The binder covered a mostly helical face of its target, an acyl carrier protein from Ancylobacter. One target helix offered a strip of aromatic and aliphatic side chains, with arginines at one end and a glycine-containing loop at the other, while a neighboring helix added acidic and polar groups. The binder was a 75-residue minibinder that met this surface mainly with its second and third helices.

Target sequence: MQTSLDSERVLRWIVIYLAVISGEDSETIDLDSHLSHFDIDSVDAVEMALQFETTFNRPIGAEFFLVSELTIRELAGRIVANAAGHHV

Starting binder sequence: SPEEEEEFRKALEYMRSILERLKEEYPDPEIQKFASKLLKQISFLLRNRSPDAEQFLSIIAFLLKTLIKRIKRQQ

This is the structural model for those sequences.
Amino acid sequence: MQTSLDSERVLRWIVIYLAVISGEDSETIDLDSHLSHFDIDSVDAVEMALQFETTFNRPIGAEFFLVSELTIRELAGRIVANAAGHHV
Amino acid sequence: SPEEEEEFRKALEYMRSILERLKEEYPDPEIQKFASKLLKQISFLLRNRSPDAEQFLSIIAFLLKTLIKRIKRQQ
Repeated sequence: MQTSLDSERVLRWIVIYLAVISGEDSETIDLDSHLSHFDIDSVDAVEMALQFETTFNRPIGAEFFLVSELTIRELAGRIVANAAGHHV
Repeated sequence: SPEEEEEFRKALEYMRSILERLKEEYPDPEIQKFASKLLKQISFLLRNRSPDAEQFLSIIAFLLKTLIKRIKRQQ
């Protein structure tokens, strides 16, 4: 039964996705690296959101991937919090 | 299982062949760059076991389809 997003699954997915689009080794990506390092534009963010929806069977706004000052760790936390229904 | 590992390897080799043909056919620097990044990840997966291999494959396949769609729109 899968009713919530697992933080570790989301974090791992982000790292792998960023490794693929950057050509970097996923094992060397620092979780405290900022998204700005990966140069994600709006087309990239839309594509990433589509793959997220396929992977986790729920939609996400592409804008999550455009907050370039977030670290990978922070992005994962925001996604998990959003899936839990936190609206503050 | 040996059958699952062989299917995984065949999928990677298939995508590699497609990407190599795309690089030969389309000199556009953006296509070259994008294809090269995907090829680099495929090469890593063919040489190294990864506990995330299925997820890598899914993302690479998705992005390969995206690249093909971009190329078709340019024609």

All structures and binding effects described here were predicted by computation, not measured. Each design was made from the template, meaning the best binder up to that point, and compared with it. Changes always refer to the binder, and the starting sequence was the first template.

## Design 1: positions 40 and 56

The variant with K to A at position 40 and F to M at position 56, modelled with the target, was seemingly a far weaker binder. In helix 2, K40 had rested on target G23 and hydrogen-bonded to its backbone, whereas alanine made no lasting contact. In helix 3, methionine kept the phenylalanine's contact with target I16 but lost V20. Binder S58 also lost its hydrogen bond to target Q51. Either change could have been responsible, and neither was kept.

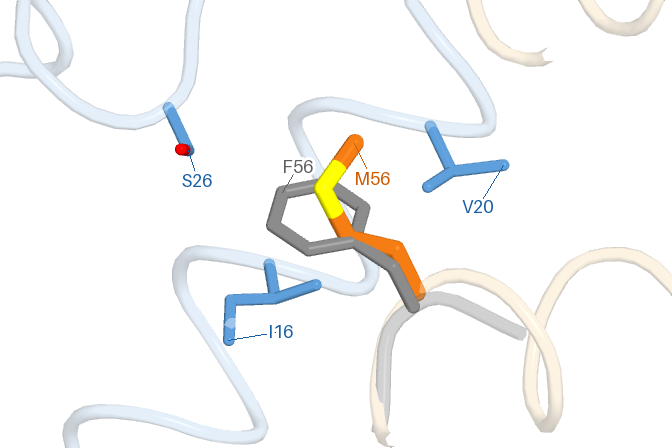
F to M at position 56 near target I16, V20 and S26, with the old side chain gray, the new one orange and target residues blue. Here and below, any dashes link polar atoms that lie close in one sampled model; the text counts only contacts that most of the models share.

## Design 2: position 55

With Q to G at position 55, the binder was predicted to grip the target far less tightly. This helix 3 glutamine had lain against target W13 and I16, but glycine only grazed I16. Removing the side chain probably left that hydrophobic patch uncovered, and glycine also tends to destabilize helices. The template stayed the same.

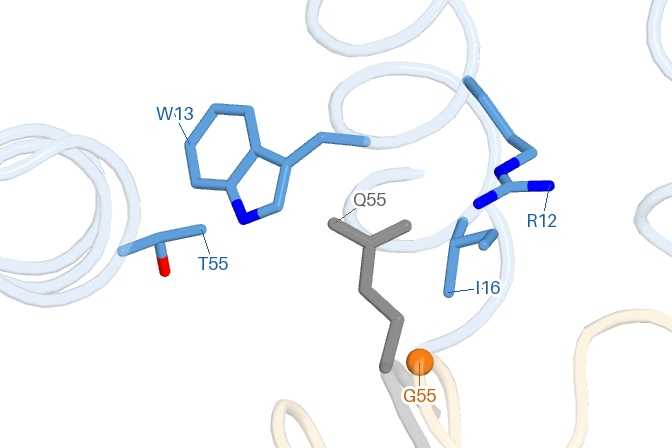
Q to G at position 55, with target R12, W13, I16 and T55.

## Design 3: positions 44 and 52

Following F to H at position 44 and D to Q at position 52, the computed complex was much less stable. D52, in the loop before helix 3, had formed a salt bridge with target R12. Neutral glutamine still touched R12 and I16 but could not pair charges. Position 44, in helix 2, only brushed the target before and after. The lost bridge was a plausible cause, though not an isolated one, and both changes were dropped.

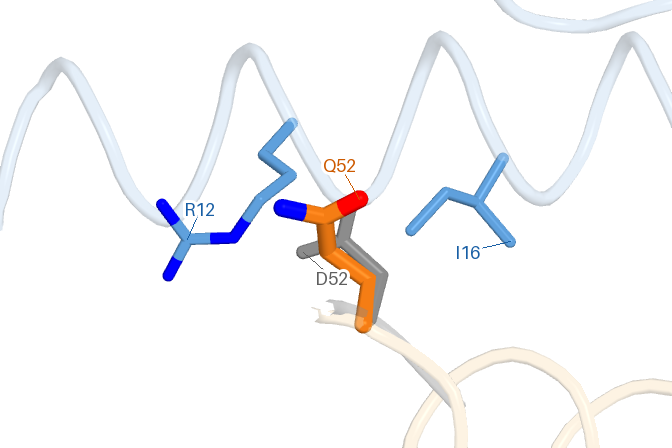
D to Q at position 52, with target R12 and I16.

## Design 4: position 55

Modelled with the target, the variant with Q to L at position 55 appeared to be a stronger binder. Leucine touched the same target residues as glutamine, W13 and I16, but presumably suited them better because it buried no polar amide. The gain came even though binder S58 lost its hydrogen bond to target Q51. This design became the template.

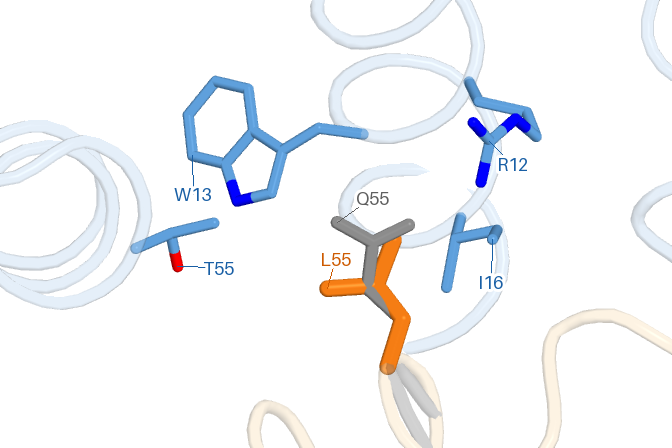
Q to L at position 55, with target R12, W13, I16 and T55.

## Design 5: positions 41, 55 and 59

The form with Q to L at position 41, L to I at position 55 and I to L at position 59 was expected to hold the target much less tightly. In the template, Q41 of helix 2 had hydrogen-bonded to the backbone of target A19 and E24, which a leucine side chain cannot do. I59 of helix 3 had sat on target I16, Y17 and V20. The variant could not be placed reliably on the target, so no new contacts could explain the result. It was set aside.

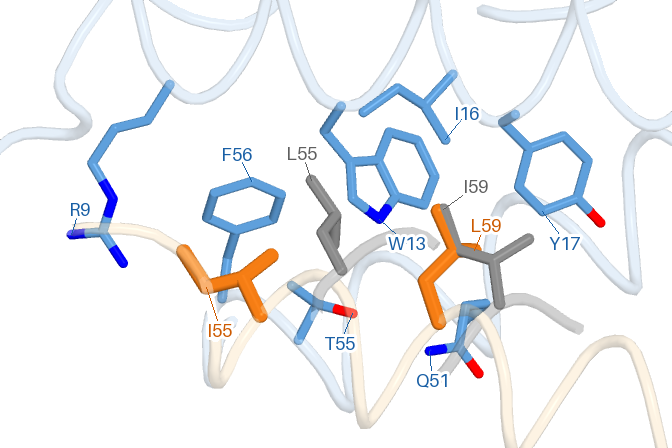
I to L at position 59 and L to I at position 55, with target residues including W13, I16, Y17 and Q51.

## Design 6: positions 56 and 62

After F to H at position 56 and F to I at position 62, the predicted complex was far less stable. Histidine retained target I16 but not V20. The F62 ring in helix 3 had spanned target E47, L50 and Q51, while the smaller isoleucine reached Q51 and T54. Binder I60 lost target V20, and binder R70 lost its salt bridge to target E47. New hydrogen bonds from binder K37 and T66 apparently did not compensate, and the template stood.

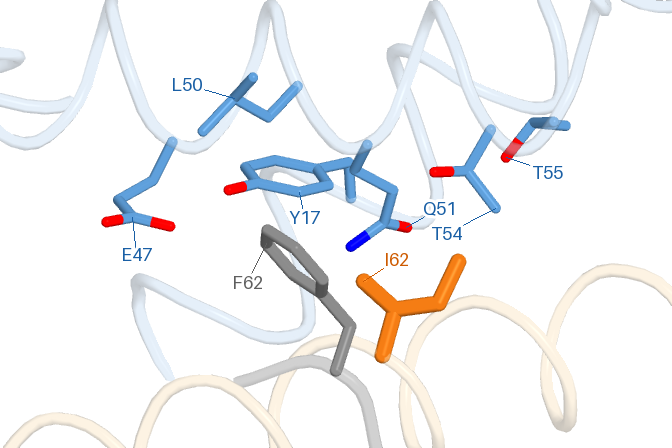
F to I at position 62, with target residues including E47, L50, Q51 and T54.

## Design 7: position 70

The modelled variant with R to K at position 70 seemed no different as a binder. The arginine, late in helix 3, had paired with target E47, whereas lysine found no steady partner. That salt bridge probably added little, as is common for charge pairs exposed to water. R70 was retained.

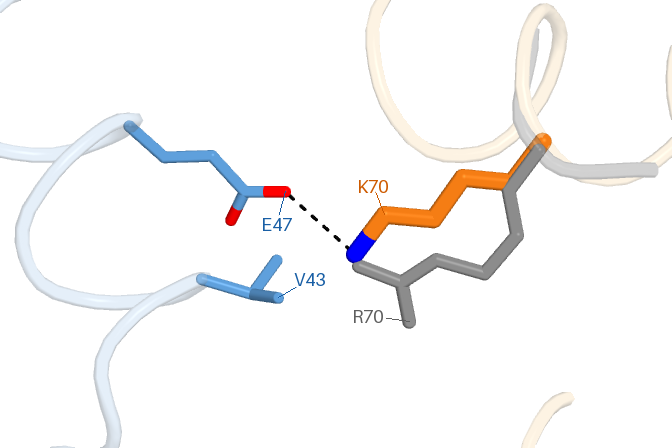
R to K at position 70, with target V43 and E47.

## Design 8: positions 37 and 56

With K to H at position 37 and F to H at position 56, the binder was computed to grip more tightly. K37 in helix 2 had simply leaned on target S22 and G23. Histidine kept those contacts and hydrogen-bonded to the backbone of target I21 and S22. H56 again touched I16 without V20. Elsewhere, binder L63 reached target Y17, and binder R70 gained a salt bridge to target D44.

The new backbone bonds were an attractive explanation, but neither change was tested alone. Both entered the template. Since H56 was evidently tolerable here, suspicion in design 6 shifted toward the loss of F62.

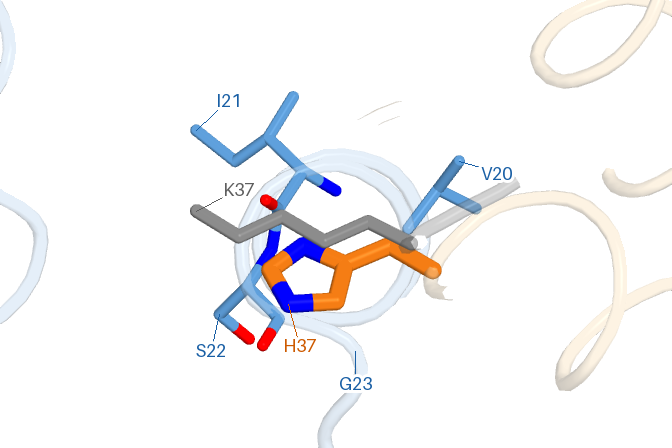
K to H at position 37, with target V20, I21, S22 and G23.

## Design 9: position 55

Following L to M at position 55, the modelled complex was about equally stable. Methionine stayed on target W13 and exchanged I16 for R9. Either hydrophobic side chain seemed able to cover this patch, and the template kept leucine.

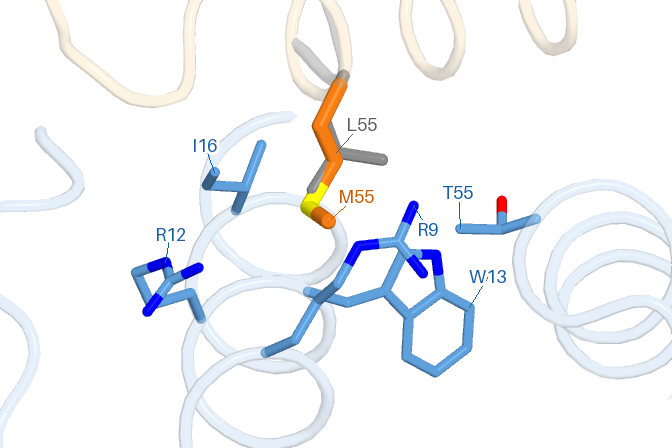
L to M at position 55, with target residues including R9, W13 and I16.

## Design 10: position 70

The variant with R to K at position 70, modelled on the current template, again appeared to bind about as well. This time arginine had bridged both D44 and E47 of the target, and lysine held neither, reinforcing the inference that these pairs were dispensable. The template was unchanged.

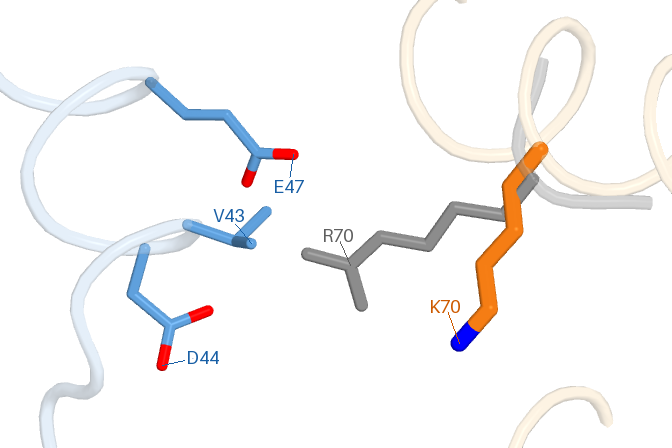
R to K at position 70, with target V43, D44 and E47.

## Design 11: positions 43, 55 and 58

The form with S to A at position 43, L to M at position 55 and S to D at position 58 was predicted to grip about as tightly. Position 43 in helix 2 had no regular target contact with either residue, and position 58 in helix 3 only skimmed target Q51. Methionine added target R9 to W13 and I16. The small shifts in contact fitted the outcome, and nothing was carried forward.

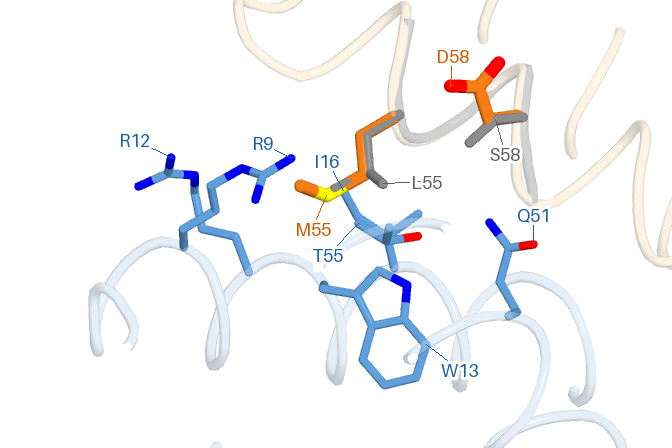
L to M at position 55 and S to D at position 58, with target residues including R9, W13, I16 and Q51.

## Design 12: positions 57 and 58

After L to A at position 57 and S to D at position 58, the computed complex was less stable. Neither new helix 3 residue held the target, and the old ones had made little or no contact, so direct interactions explained little. Binder F62 did slip off target E47. Because D58 had been tolerated in design 11, L57 may have mattered by supporting the binder's own fold. The template remained.

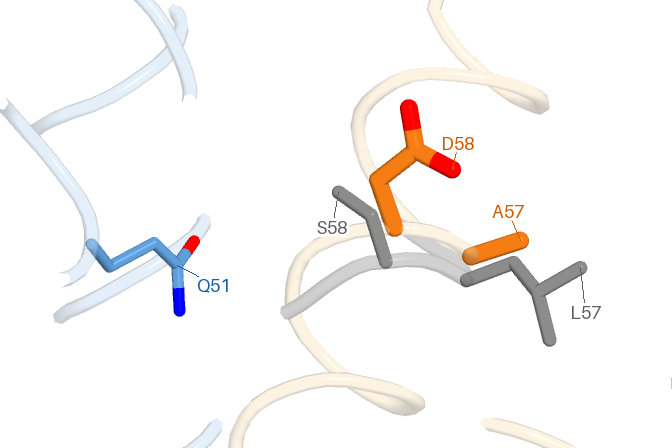
S to D at position 58 and L to A at position 57, with target Q51.

## Design 13: positions 41, 55 and 66

The variant with Q to N at position 41, L to M at position 55 and T to V at position 66 was, as modelled, seemingly a stronger binder. The shorter asparagine stayed on target V20 but gave up the backbone hydrogen bonds to A19 and E24. Methionine lay on target R9 and W13. In helix 3, valine touched target E47 as threonine had, with a methyl in place of the hydroxyl.

M55 alone had made no clear difference, which pointed to position 41, position 66 or the combination, although the contacts did not explain the gain. All three changes joined the template.

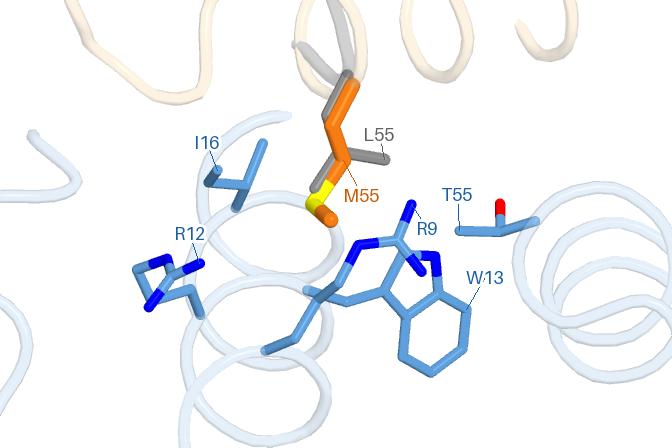
L to M at position 55, with target residues including R9, R12 and W13.

## Design 14: positions 44, 59 and 66

With F to I at position 44, I to L at position 59 and V to F at position 66, the binder was expected to grip far less tightly. Position 44 moved from target E27 to D25, and F66 remained on target E47. Leucine 59 kept target I16 and Y17 and gained Q51, but lost W13 and V20. Binder F62 also left target E47 and L50, and binder L63 left target I21. Altered side-chain shapes may have disturbed the seating of helix 3, though no single change could be blamed. None was kept.

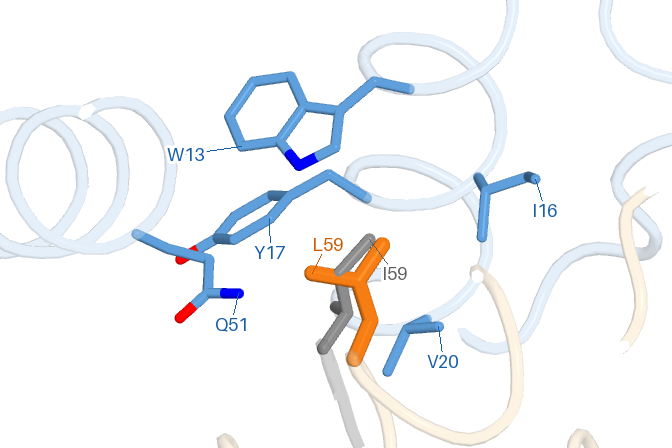
I to L at position 59, with target W13, I16, Y17, V20 and Q51.

## Design 15: position 52

Following D to E at position 52, the predicted complex was about as stable as before. Glutamate preserved both the salt bridge to target R12 and the contact with I16. Together with design 3, this suggested that charge mattered more than length here. The template kept aspartate.

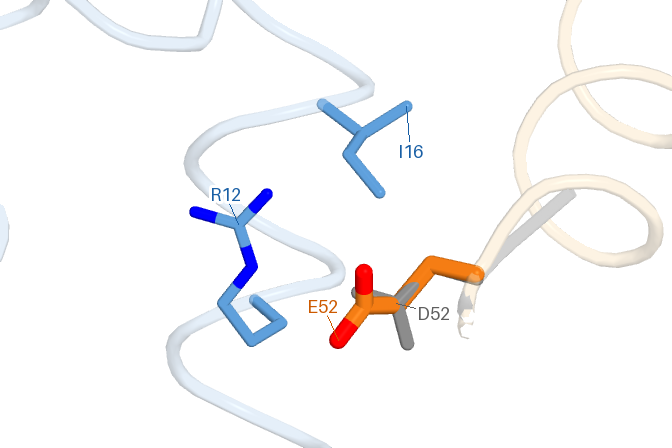
D to E at position 52, with target R12 and I16.

## Design 16: positions 58 and 70

The modelled variant with S to A at position 58 and R to K at position 70 was seemingly an equivalent binder. Alanine, like serine, hardly met target Q51, and lysine once more gave up the bridges to target D44 and E47. Both positions appeared permissive, and the template was left alone.

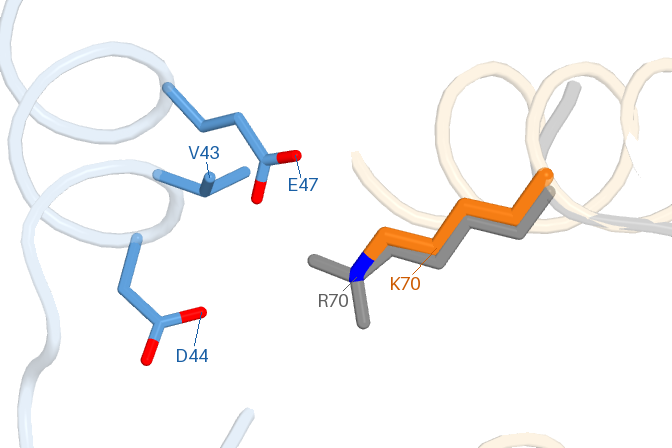
R to K at position 70, with target V43, D44 and E47.

## Design 17: positions 41, 44 and 62

The form with N to K at position 41, F to L at position 44 and F to W at position 62 was computed to hold the target much less tightly. Lysine still touched target V20, but leucine lost target E27. Tryptophan kept target L50 and Q51 while trading E47 for T54. Binder H37 lost its hydrogen bond to target S22, and binder R70 its bridge to target E47. The larger ring may have displaced the binder, although the other changes could also have contributed. The design was not adopted.

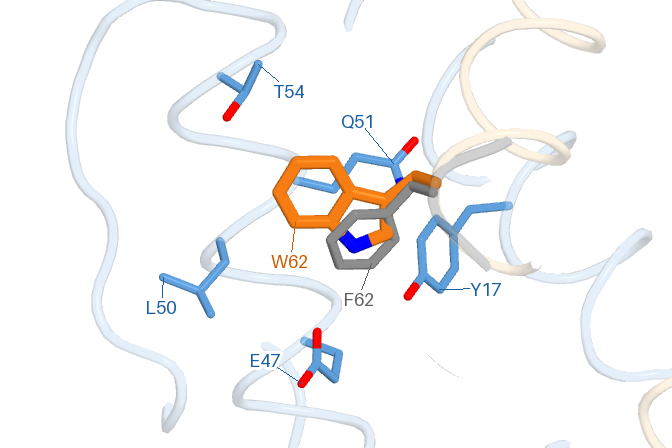
F to W at position 62, with target Y17, E47, L50, Q51 and T54.

## What the target favored

Design 13 was the best overall, and was predicted to bind far better than the starting sequence, with a confidently modelled interface. It differed from the start at H37, N41, M55, H56 and V66.

Final binder sequence: SPEEEEEFRKALEYMRSILERLKEEYPDPEIQKFASHLLKNISFLLRNRSPDAEMHLSIIAFLLKVLIKRIKRQQ

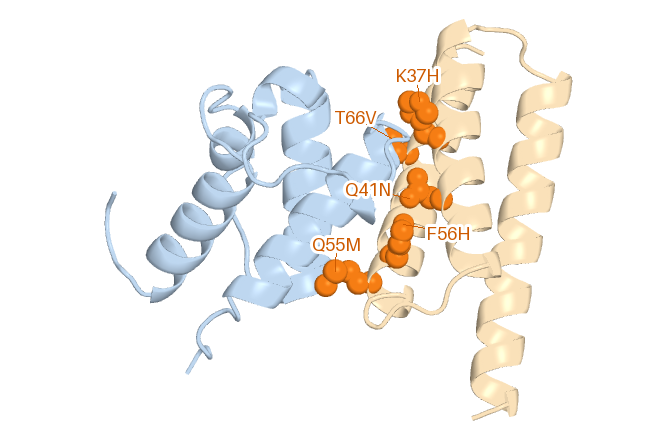
The whole final complex, with the target pale blue, the binder pale orange and side chains that differ from the start as orange spheres.

Above all, the predictions favored hydrophobic cover for the target strip of W13, I16, Y17 and V20. The clearest evidence came from binder position 55, where leucine or methionine suited target W13 and glycine was strongly disfavored. Binder I59, I60 and L63 covered the rest of the strip, H56 sat on target I16, and F62 lay across target E47, L50 and Q51.

Around that core, the best model used binder H37 and K40 to hydrogen-bond to the backbone from target I21 to G23, and an acidic residue at position 52, either D or E, to meet target R12. Binder N41 and V66 were favored as part of a combination. Positions 43 and 58 accepted the changes tried in otherwise neutral designs, and position 70 accepted lysine as readily as arginine.

The predictions argued against replacing binder F44, I59 or F62, shortening K40 or L57, or neutralizing position 52. Each of those changes came with others, so they are cautions rather than individually established effects.